# Mutating a minibinder against Immunity protein 50

The starting design was an 88-residue helical minibinder directed at Immunity protein 50 of a Bacillota polymorphic toxin system. All structures and binding outcomes here came from computer prediction, and none were measured.

Target sequence: MNQKKLVALLNEMWASVVKSFHIDILSHTISLNVKVVDNEKDDKIVFKGVSSFYFVENSGDSRLNPVDPEDGDYIELTSIDYYKNGIGKIHISSSKEIWGGEYFSSANFVLEFWEALLFIEAKSIVINGEEFLVDYPVN

Starting design: SEGFERIHKLIVKLATEAADMDVDVDTVDALKEALKDAGEYDEEMAKLIDEIVALAKVADDEDGYEAIRVLLKQVLRIVLKRERERRR

The predicted pose of the binder on its target:
Amino acid sequence: MNQKKLVALLNEMWASVVKSFHIDILSHTISLNVKVVDNEKDDKIVFKGVSSFYFVENSGDSRLNPVDPEDGDYIELTSIDYYKNGIGKIHISSSKEIWGGEYFSSANFVLEFWEALLFIEAKSIVINGEEFLVDYPVN
Amino acid sequence: SEGFERIHKLIVKLATEAADMDVDVDTVDALKEALKDAGEYDEEMAKLIDEIVALAKVADDEDGYEAIRVLLKQVLRIVLKRERERRR
């Protein structure tokens, strides 16, 4: 897997507009179409073998990022990054759902959307039809 | 805006240079000038650019170049937030 090429392609997608976003649990995929201001056509990103993901908008004073399409607001992909060794392990400890302790997430991709974060653990990423087999982080 | 497009291209170029562990200070200077030309170069932005320049001169490992990427994202966040506010 050519990591330098992957990182360069991901960096080119910073500050893009999210045109579509889809999670398909049955196929274990997360798909995005994004529009970079400089490009003539959309870029397509597909995460494959998605074993976990975690989305959070809670940033200080509010639980949600207020986005209003009628005011011209849009969902921005501010940044997208690959972490070969993962960003750390997310583990749930709950007295209510004790089975949750058997589950964890070790994201190797982080997407920042207009003051929200999406952590993805994926085996591969497809960018405009080119697949990069990155494998899961080793914890 | 055309000013934003220039800033965006330079930020992407620098992020890729940092990932290659080879940041060109001339590219940082170009980003500084693009920010000035767009009216984005205030005290807050100047502190970020100065930190990027300082790191670019001494970075020699992955941690140093990651710090540059973190600062580049902060520059981008500020410009994008200001761009959004101008559209309202």
């Amino acid at each position: 897997m050519n990591q330098k090429k992957l990182v360069a392609l991901l960096n080119e997608m910073w500050a893009s507009v999210v045109k579509s976003f889809h999670i398909d649990i049955l196929s274990h995929t997360i798909s995005l179409n994004v529009k970079v201001v400089d490009n003539e056509k959309d870029d397509k990103i597909v995460f494959k073998g998605v074993s976990s993901f975690y989305f959070v908008e809670n940033s200080g004073d509010s639980r949600l990022n207020p986005v209003d399409p009628e005011d011209g607001d849009y969902i921005e992909l501010t940044s997208i990054d690959y972490y070969k060794n993962g960003i750390g392990k997310i583990h749930i400890s709950s007295s209510k759902e004790i089975w949750g302790g058997e589950y964890f997430s070790s994201a190797n991709f982080v997407l920042e959307f207009w003051e929200a974060l999406l952590f993805i653990e994926a085996k591969s990423i497809v960018i405009n039809g080119e697949e990069f087999l990155v494998d899961y982080p080793v914890n | 805006s055309e000013g934003f497009e220039r800033i965006h291209k330079l930020i992407v170029k620098l992020a890729t240079e940092a990932a290659d562990m080879d940041v060109d200070v001339d590219t940082v200077d170009a980003l500084k000038e693009a920010l000035k030309d767009a009216g984005e170069y205030d005290e807050e932005m100047a502190k970020l650019i100065d930190e990027i320049v300082a790191l670019a001169k001494v970075a020699d490992d992955e941690d140093g170049y990651e710090a540059i990427r973190v600062l580049l994202k902060q520059v981008l966040r500020i410009v994008l937030k200001r761009e959004r506010e101008r559209r309202r």

Binder helix 1 lay along the target's A8, N11, E12 and W14, and also reached its V37 and D38. Binder helix 4 crossed the target's W14 and A15 and made salt bridges to its D81, E112 and E76. Each mutant was built on the working design, the best one up to that point, and compared with it.

## Helix 4 and the ends of the helix 1 contact

The first mutant was R69M+R88K. Binder R69 had a salt bridge to target D81, while R88 grazed target D73. What the pair did was reduce predicted binding. M69 rested on target W14, and new salt bridges joined K88 to target D73 and binder D20 to target K4. These apparently did not make up for losing the D81 bridge and the hydrogen bond from binder T16 to target N11.

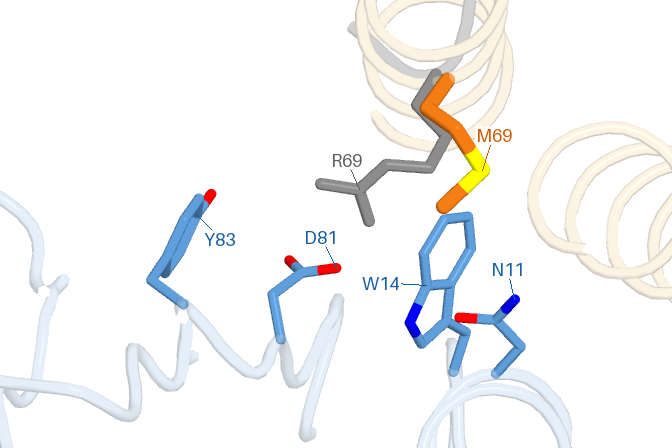
R69M near target W14 and D81, with the old side chain gray, the new one orange and target residues blue. These views use one predicted model apiece and draw its polar contacts as dashes; the text counts only contacts that most of the models share.

In E5K+L80E, the original E5 touched target V37 near the like-charged D38, and L80 lay against target A15 and E76. Predicted binding deteriorated versus the working design. K5 bridged to target D38 and E80 hydrogen-bonded to target T78. However, E80 also put a carboxylate beside target E76, and that repulsion may have outweighed the gains.

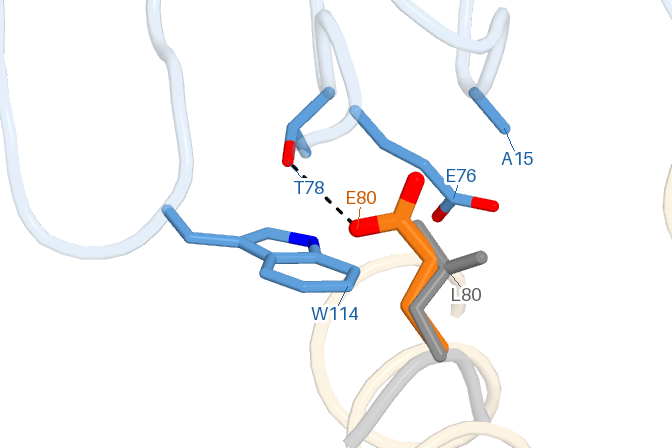
L80E with target A15, E76, T78 and W114.

E5D+A19L shortened the acid next to target V37 and enlarged an alanine that just reached target V7. Computed binding of the target deteriorated. L19 met target V7 and A8, but D5 nearly lost V37. Binder V12 and T16 both lost target N11, so the extra bulk may have displaced helix 1.

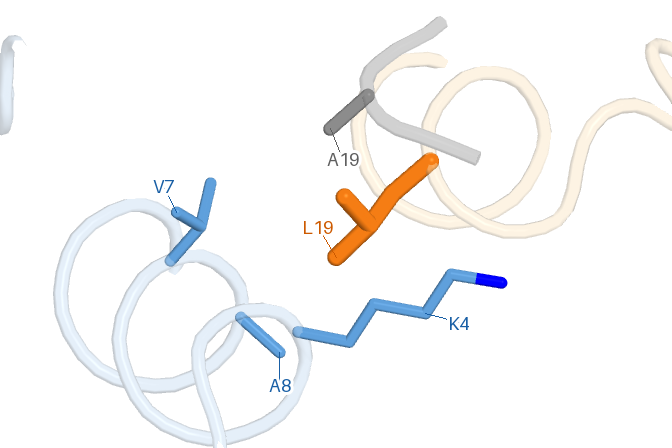
A19L with target K4, V7 and A8.

A19I+R69H+R84N changed the same alanine and the arginines bridging target D81 and E76. The binder bearing them was predicted to engage the target less tightly than the working design. I19 touched target K4, V7 and A8, H69 hydrogen-bonded to target N11, and N84 to target Y74. Both bridges were gone, as was the bond from binder T16 to target N11, and any of these losses could have mattered.

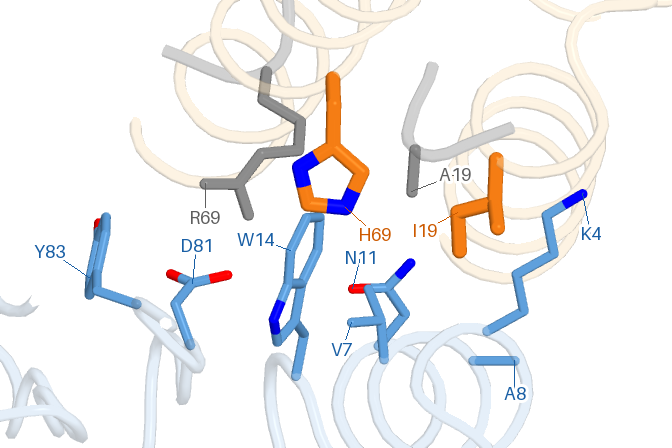
R69H and A19I with target K4, V7, A8, N11, W14 and D81.

## The target's N11 and W114 regions

V12Y+T16I replaced a valine lying on target N11 and E12 and a threonine that touched target A8 and hydrogen-bonded to N11. Here, predicted binding got much worse. The binder could not be placed reliably, so there were no contacts to read. Tyrosine may have been too large, and isoleucine has no side-chain group for hydrogen bonding.

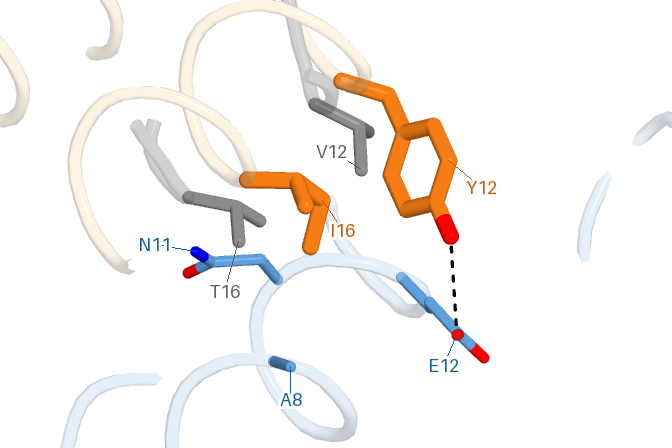
V12Y and T16I with target A8, N11 and E12.

R77L+R84Y replaced the arginines paired with target E112 and E76. The model suggested that this left affinity far lower than before. L77 made only glancing contacts, while Y84 stayed on target W114 and hydrogen-bonded to target D73. Removing both positive charges from this acidic surface was the likely cost, despite a new bridge from binder K81 to target E115.

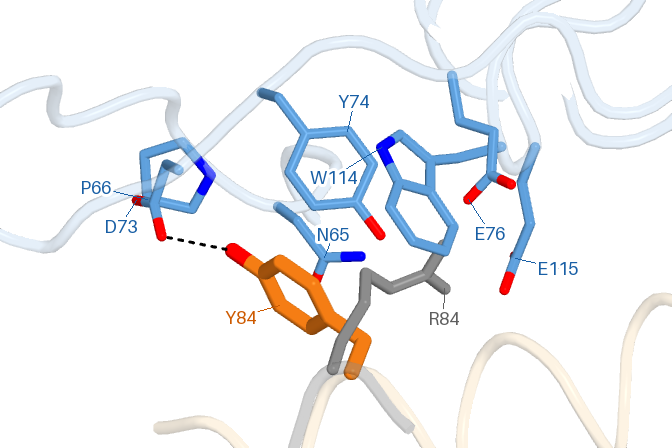
R84Y with target D73, Y74, E76 and W114.

T16N+L76I changed the threonine bonded to target N11 and a leucine lying on target W14 and A15. Their effect was to boost predicted binding. N16 kept the hydrogen bond and the target A8 contact, while I76 held only target A15. Binder D20 gained a bridge to target K4, and binder L80 reached target T78. The helices may have settled better, though neither mutation could be credited alone. Both entered the working design.

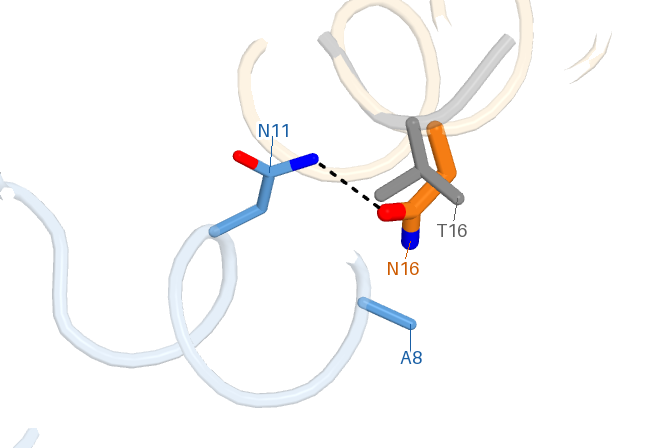
T16N with target A8 and N11.

## Around the target's E12 and W14

In H8L+V12T+E66R, the original H8 hydrogen-bonded to the backbone of target W14, V12 lay on target N11 and E12, and E66 brushed target Y83. Predicted binding fell sharply against the working design. L8 touched target A15 but could not make the backbone bond, T12 kept only target E12, and R66 found no lasting partner. Weaker anchoring of helix 1 seemed the likeliest cause.

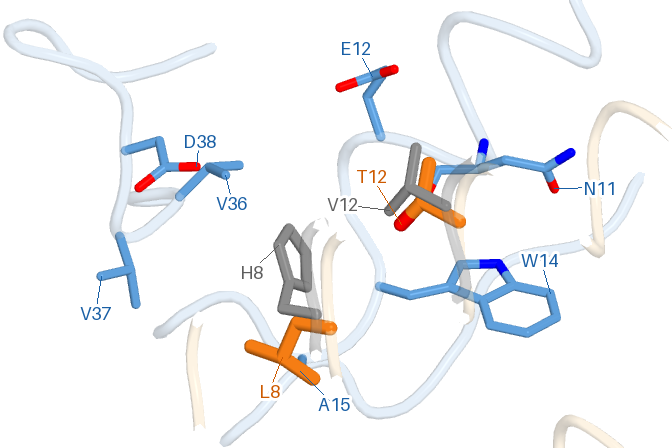
H8L and V12T with target N11, E12, W14, A15 and V37.

N16L+K73R altered the asparagine bonded to target N11 and a lysine contacting target W14, S79, D81 and Y83. Modelled binding of the target deteriorated greatly. R73 reproduced the lysine's contacts, whereas L16 lost the hydrogen bond and binder A15 also left target N11. As with T16I, this suggested that position 16 needed a polar side chain.

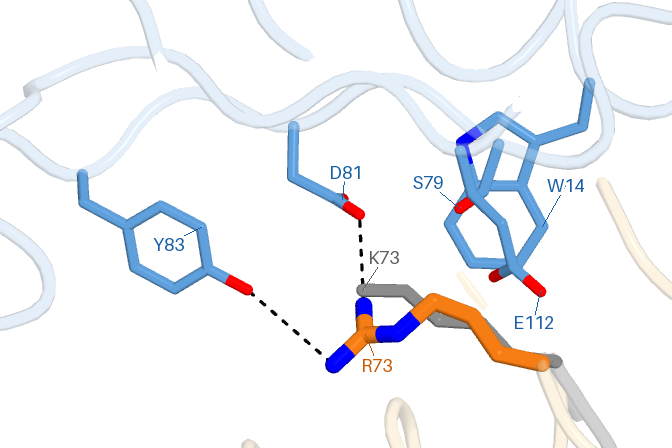
K73R with target W14, S79, D81 and Y83.

K9M+V12E+R84G replaced the lysine bridging target D38, the valine on target N11 and E12, and the arginine bridging target E76. This binder was expected to engage the target far less tightly than the working design. M9 and G84 made no stable contact, and the new binder E12 faced the target's own E12. Lost attraction and added repulsion probably combined.

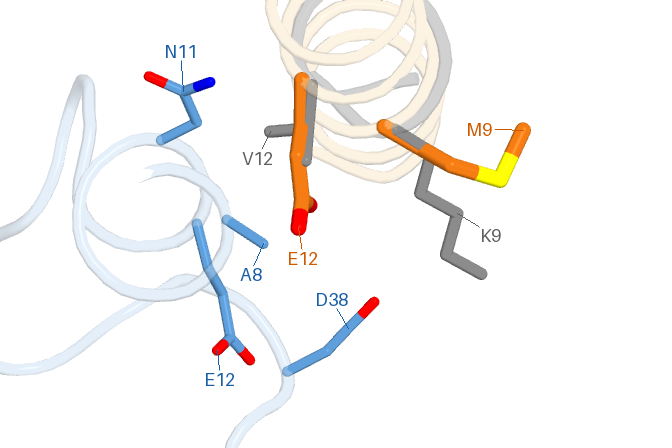
V12E and K9M with target N11, E12 and D38.

In A15Q+R69H, binder A15 had been sitting on target N11 and W14, and R69 by now touched both while bridging target D81. For this pair, predicted binding got much worse. Q15 kept the alanine's partners, and H69 held target W14 and hydrogen-bonded to D81. Yet binder I11 lost target W14 and binder V12 lost target N11, as though the longer glutamine had propped helix 1 away.

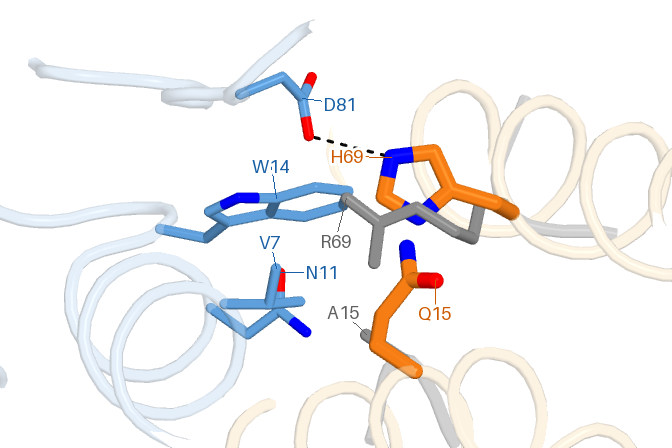
R69H and A15Q with target N11, W14 and D81.

I76N+L80A replaced the hydrophobic residues covering target A15. The model put affinity lower than before. N76 touched target W14 and bonded to the backbone of target T78, while A80 touched target W114. Binder H8 shifted onto target A15 and lost its bond to the W14 backbone. Uncovering that nonpolar patch probably unsettled the interface.

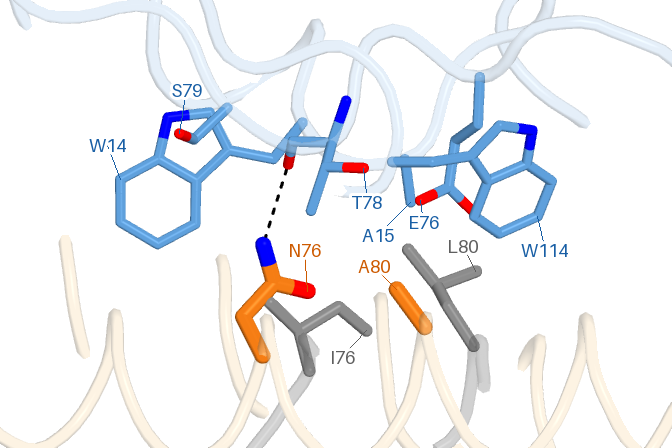
L80A and I76N with target W14, A15, T78 and W114.

I11V+R69K trimmed an isoleucine on target W14 and swapped the arginine bridging target D81. The pair left predicted binding about as it was. Both new residues touched target W14, and K69 kept the bridge, though not the hydrogen bond to target N11. Similar chemistry seemed to suffice, and the working design was unchanged.

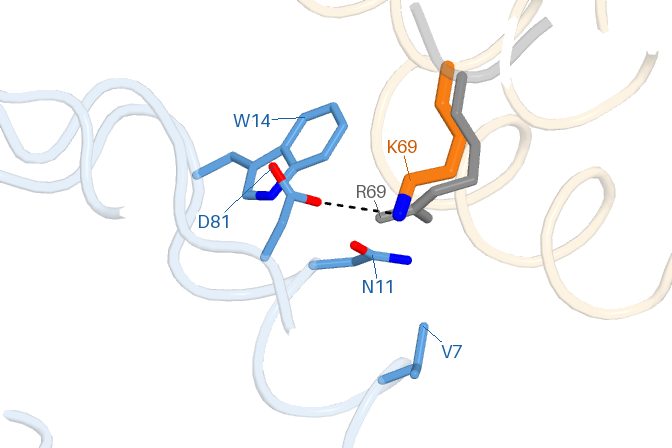
R69K with target N11, W14 and D81.

V12T+A19G changed the valine on target N11 and E12 and the alanine near target V7. Computed binding declined versus the working design. T12 kept the valine's partners and G19 had none, so the contacts explained little. Threonine is less hydrophobic than valine, and glycine can destabilize a helix.

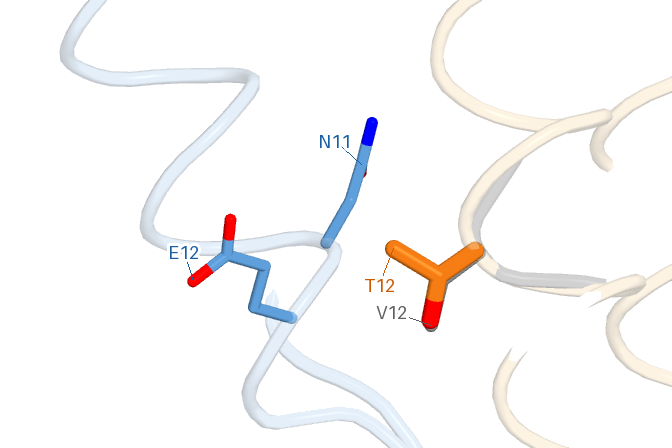
V12T with target N11 and E12.

## Helix 1 and the binder's C-terminal end

V12Y+R87A+R88M replaced that valine again, along with R87, which bonded to target Y74 and E76, and R88, which held target D73 and the P66 backbone. Predicted binding of the target deteriorated severely, and no dependable binding arrangement emerged. The same had happened with the earlier V12Y mutant, pointing to crowding by tyrosine, although the lost arginines could have contributed.

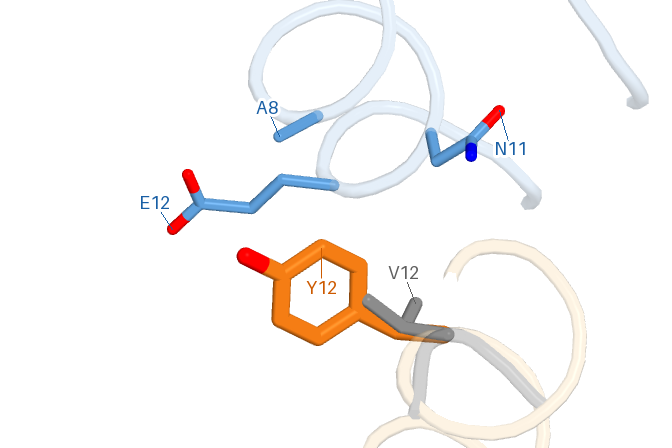
V12Y with target A8, N11 and E12.

E5N+R77A+R88H changed the acid near target D38 and the arginines bridging target E112 and D73. The binder bearing them was modelled as holding the target much less tightly than the working design. N5 hydrogen-bonded to target D38, but A77 and H88 made only faint contacts, and binder R84 lost its bridge to target E76. Helix 4 again appeared to depend on its positive charges.

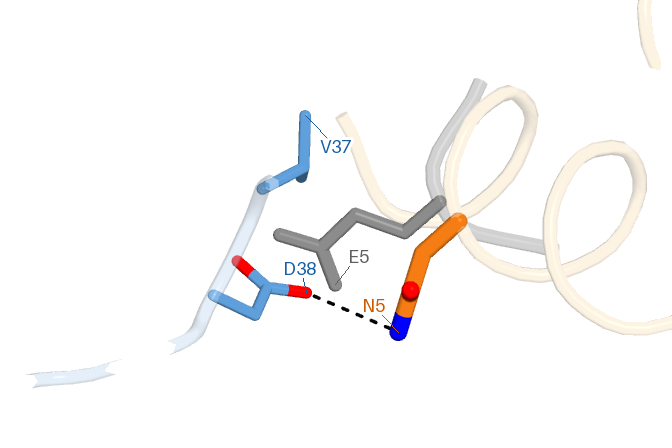
E5N with target V37 and D38.

## The target's A15 and E76

H8R+L80R replaced the histidine bonded to the target W14 backbone and the leucine on target A15, E76 and T78. With these, predicted binding got better. R8 bonded to the backbone of both target E12 and W14 and lay on target A15. R80 bridged target E76 and bonded to target Y74, while binder R84 and R87 gave up their respective bonds to those residues. Arginine's reach and extra hydrogen-bond donors plausibly helped at position 8. Both mutations were carried forward.

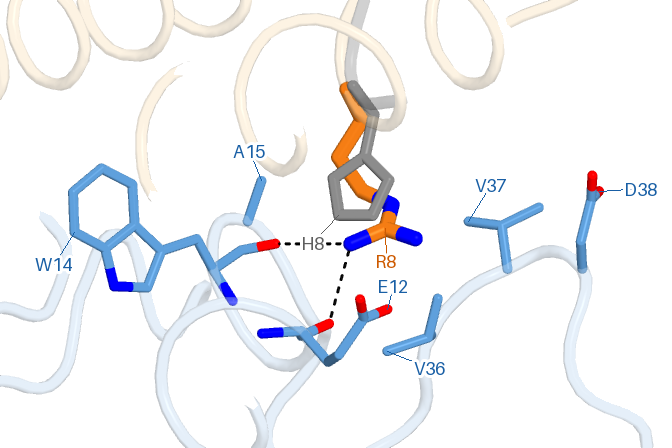
H8R with target E12, W14, A15 and V37.

R8N+R80K changed those same arginines, one bonded to the target backbone and the other to target Y74 and E76. The model indicated far lower affinity than before. N8 scarcely reached target W14 and A15, whereas K80 kept the E76 bridge but lost Y74. The missing backbone bonds were the likelier cause, echoing H8L.

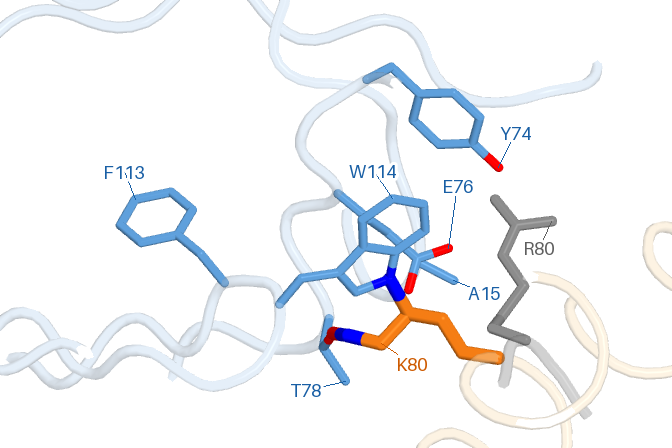
R80K with target Y74, E76 and W114.

In R69N+R80L+E83R, the original R69 touched target W14 and bridged D81, R80 held target Y74 and E76, and binder E83 skimmed Y74. Together the mutations boosted predicted binding. N69 kept target W14 and hydrogen-bonded to D81, L80 returned to target A15, E76 and T78, and binder R87 regained its bond to target Y74. R83 had no persistent contact, but its charge may have suited the acidic surroundings. No single mutation could be credited, and all were kept.

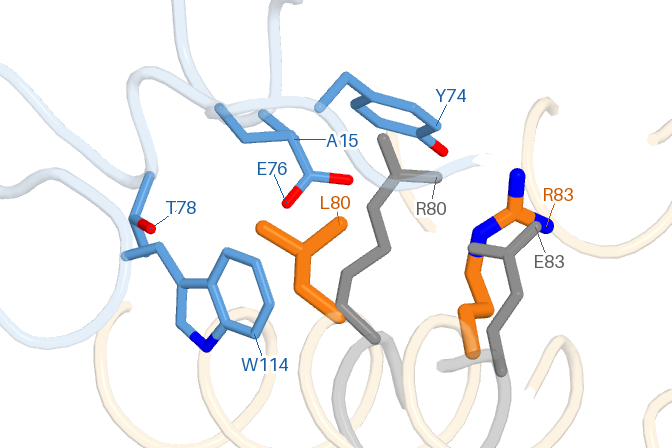
R80L and E83R with target A15, Y74, E76 and T78.

## What this target wants from a binder

That last mutant was the best overall, with a confidently modelled interface and predicted binding far better than at the start. It carried H8R+T16N+R69N+L76I+E83R, with position 80 back to leucine.

Final design: SEGFERIRKLIVKLANEAADMDVDVDTVDALKEALKDAGEYDEEMAKLIDEIVALAKVADDEDGYEAINVLLKQVIRIVLKRRRERRR

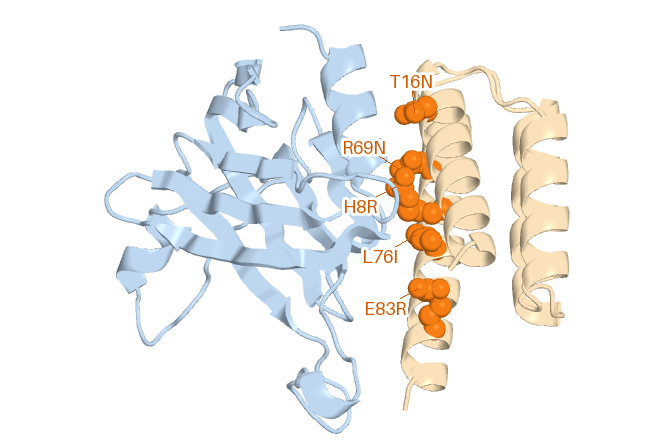
The final complex, with the target pale blue, the binder pale orange and side chains that differ from the start as orange spheres.

Most of these preferences were inferred from combined mutations. On binder helix 1, the predictions favored a long hydrogen-bond donor at position 8 for the target's E12 and W14 backbone, and a polar residue such as asparagine at 16 for target N11. Between them, a hydrophobic residue at 11 and compact V12 and A15 fitted the surface around target N11 and W14.

On helix 4, they favored a side chain at 69 that touched target W14 and bonded to D81, with or without a charge. Hydrophobic I76 and L80 covered target A15, although arginine at 80 also appeared in an improved design. Basic residues at binder positions 9, 73, 77, 84 and 88 matched target D38, D81, E112, E76 and D73, respectively.

The predictions argued against enlarging binder positions 12, 15 or 19, placing acids at 12 or 80, putting hydrophobic residues at 8 or 16, and removing the arginines at 77 and 84. A new contact often failed to raise predicted binding when established ones were lost alongside it.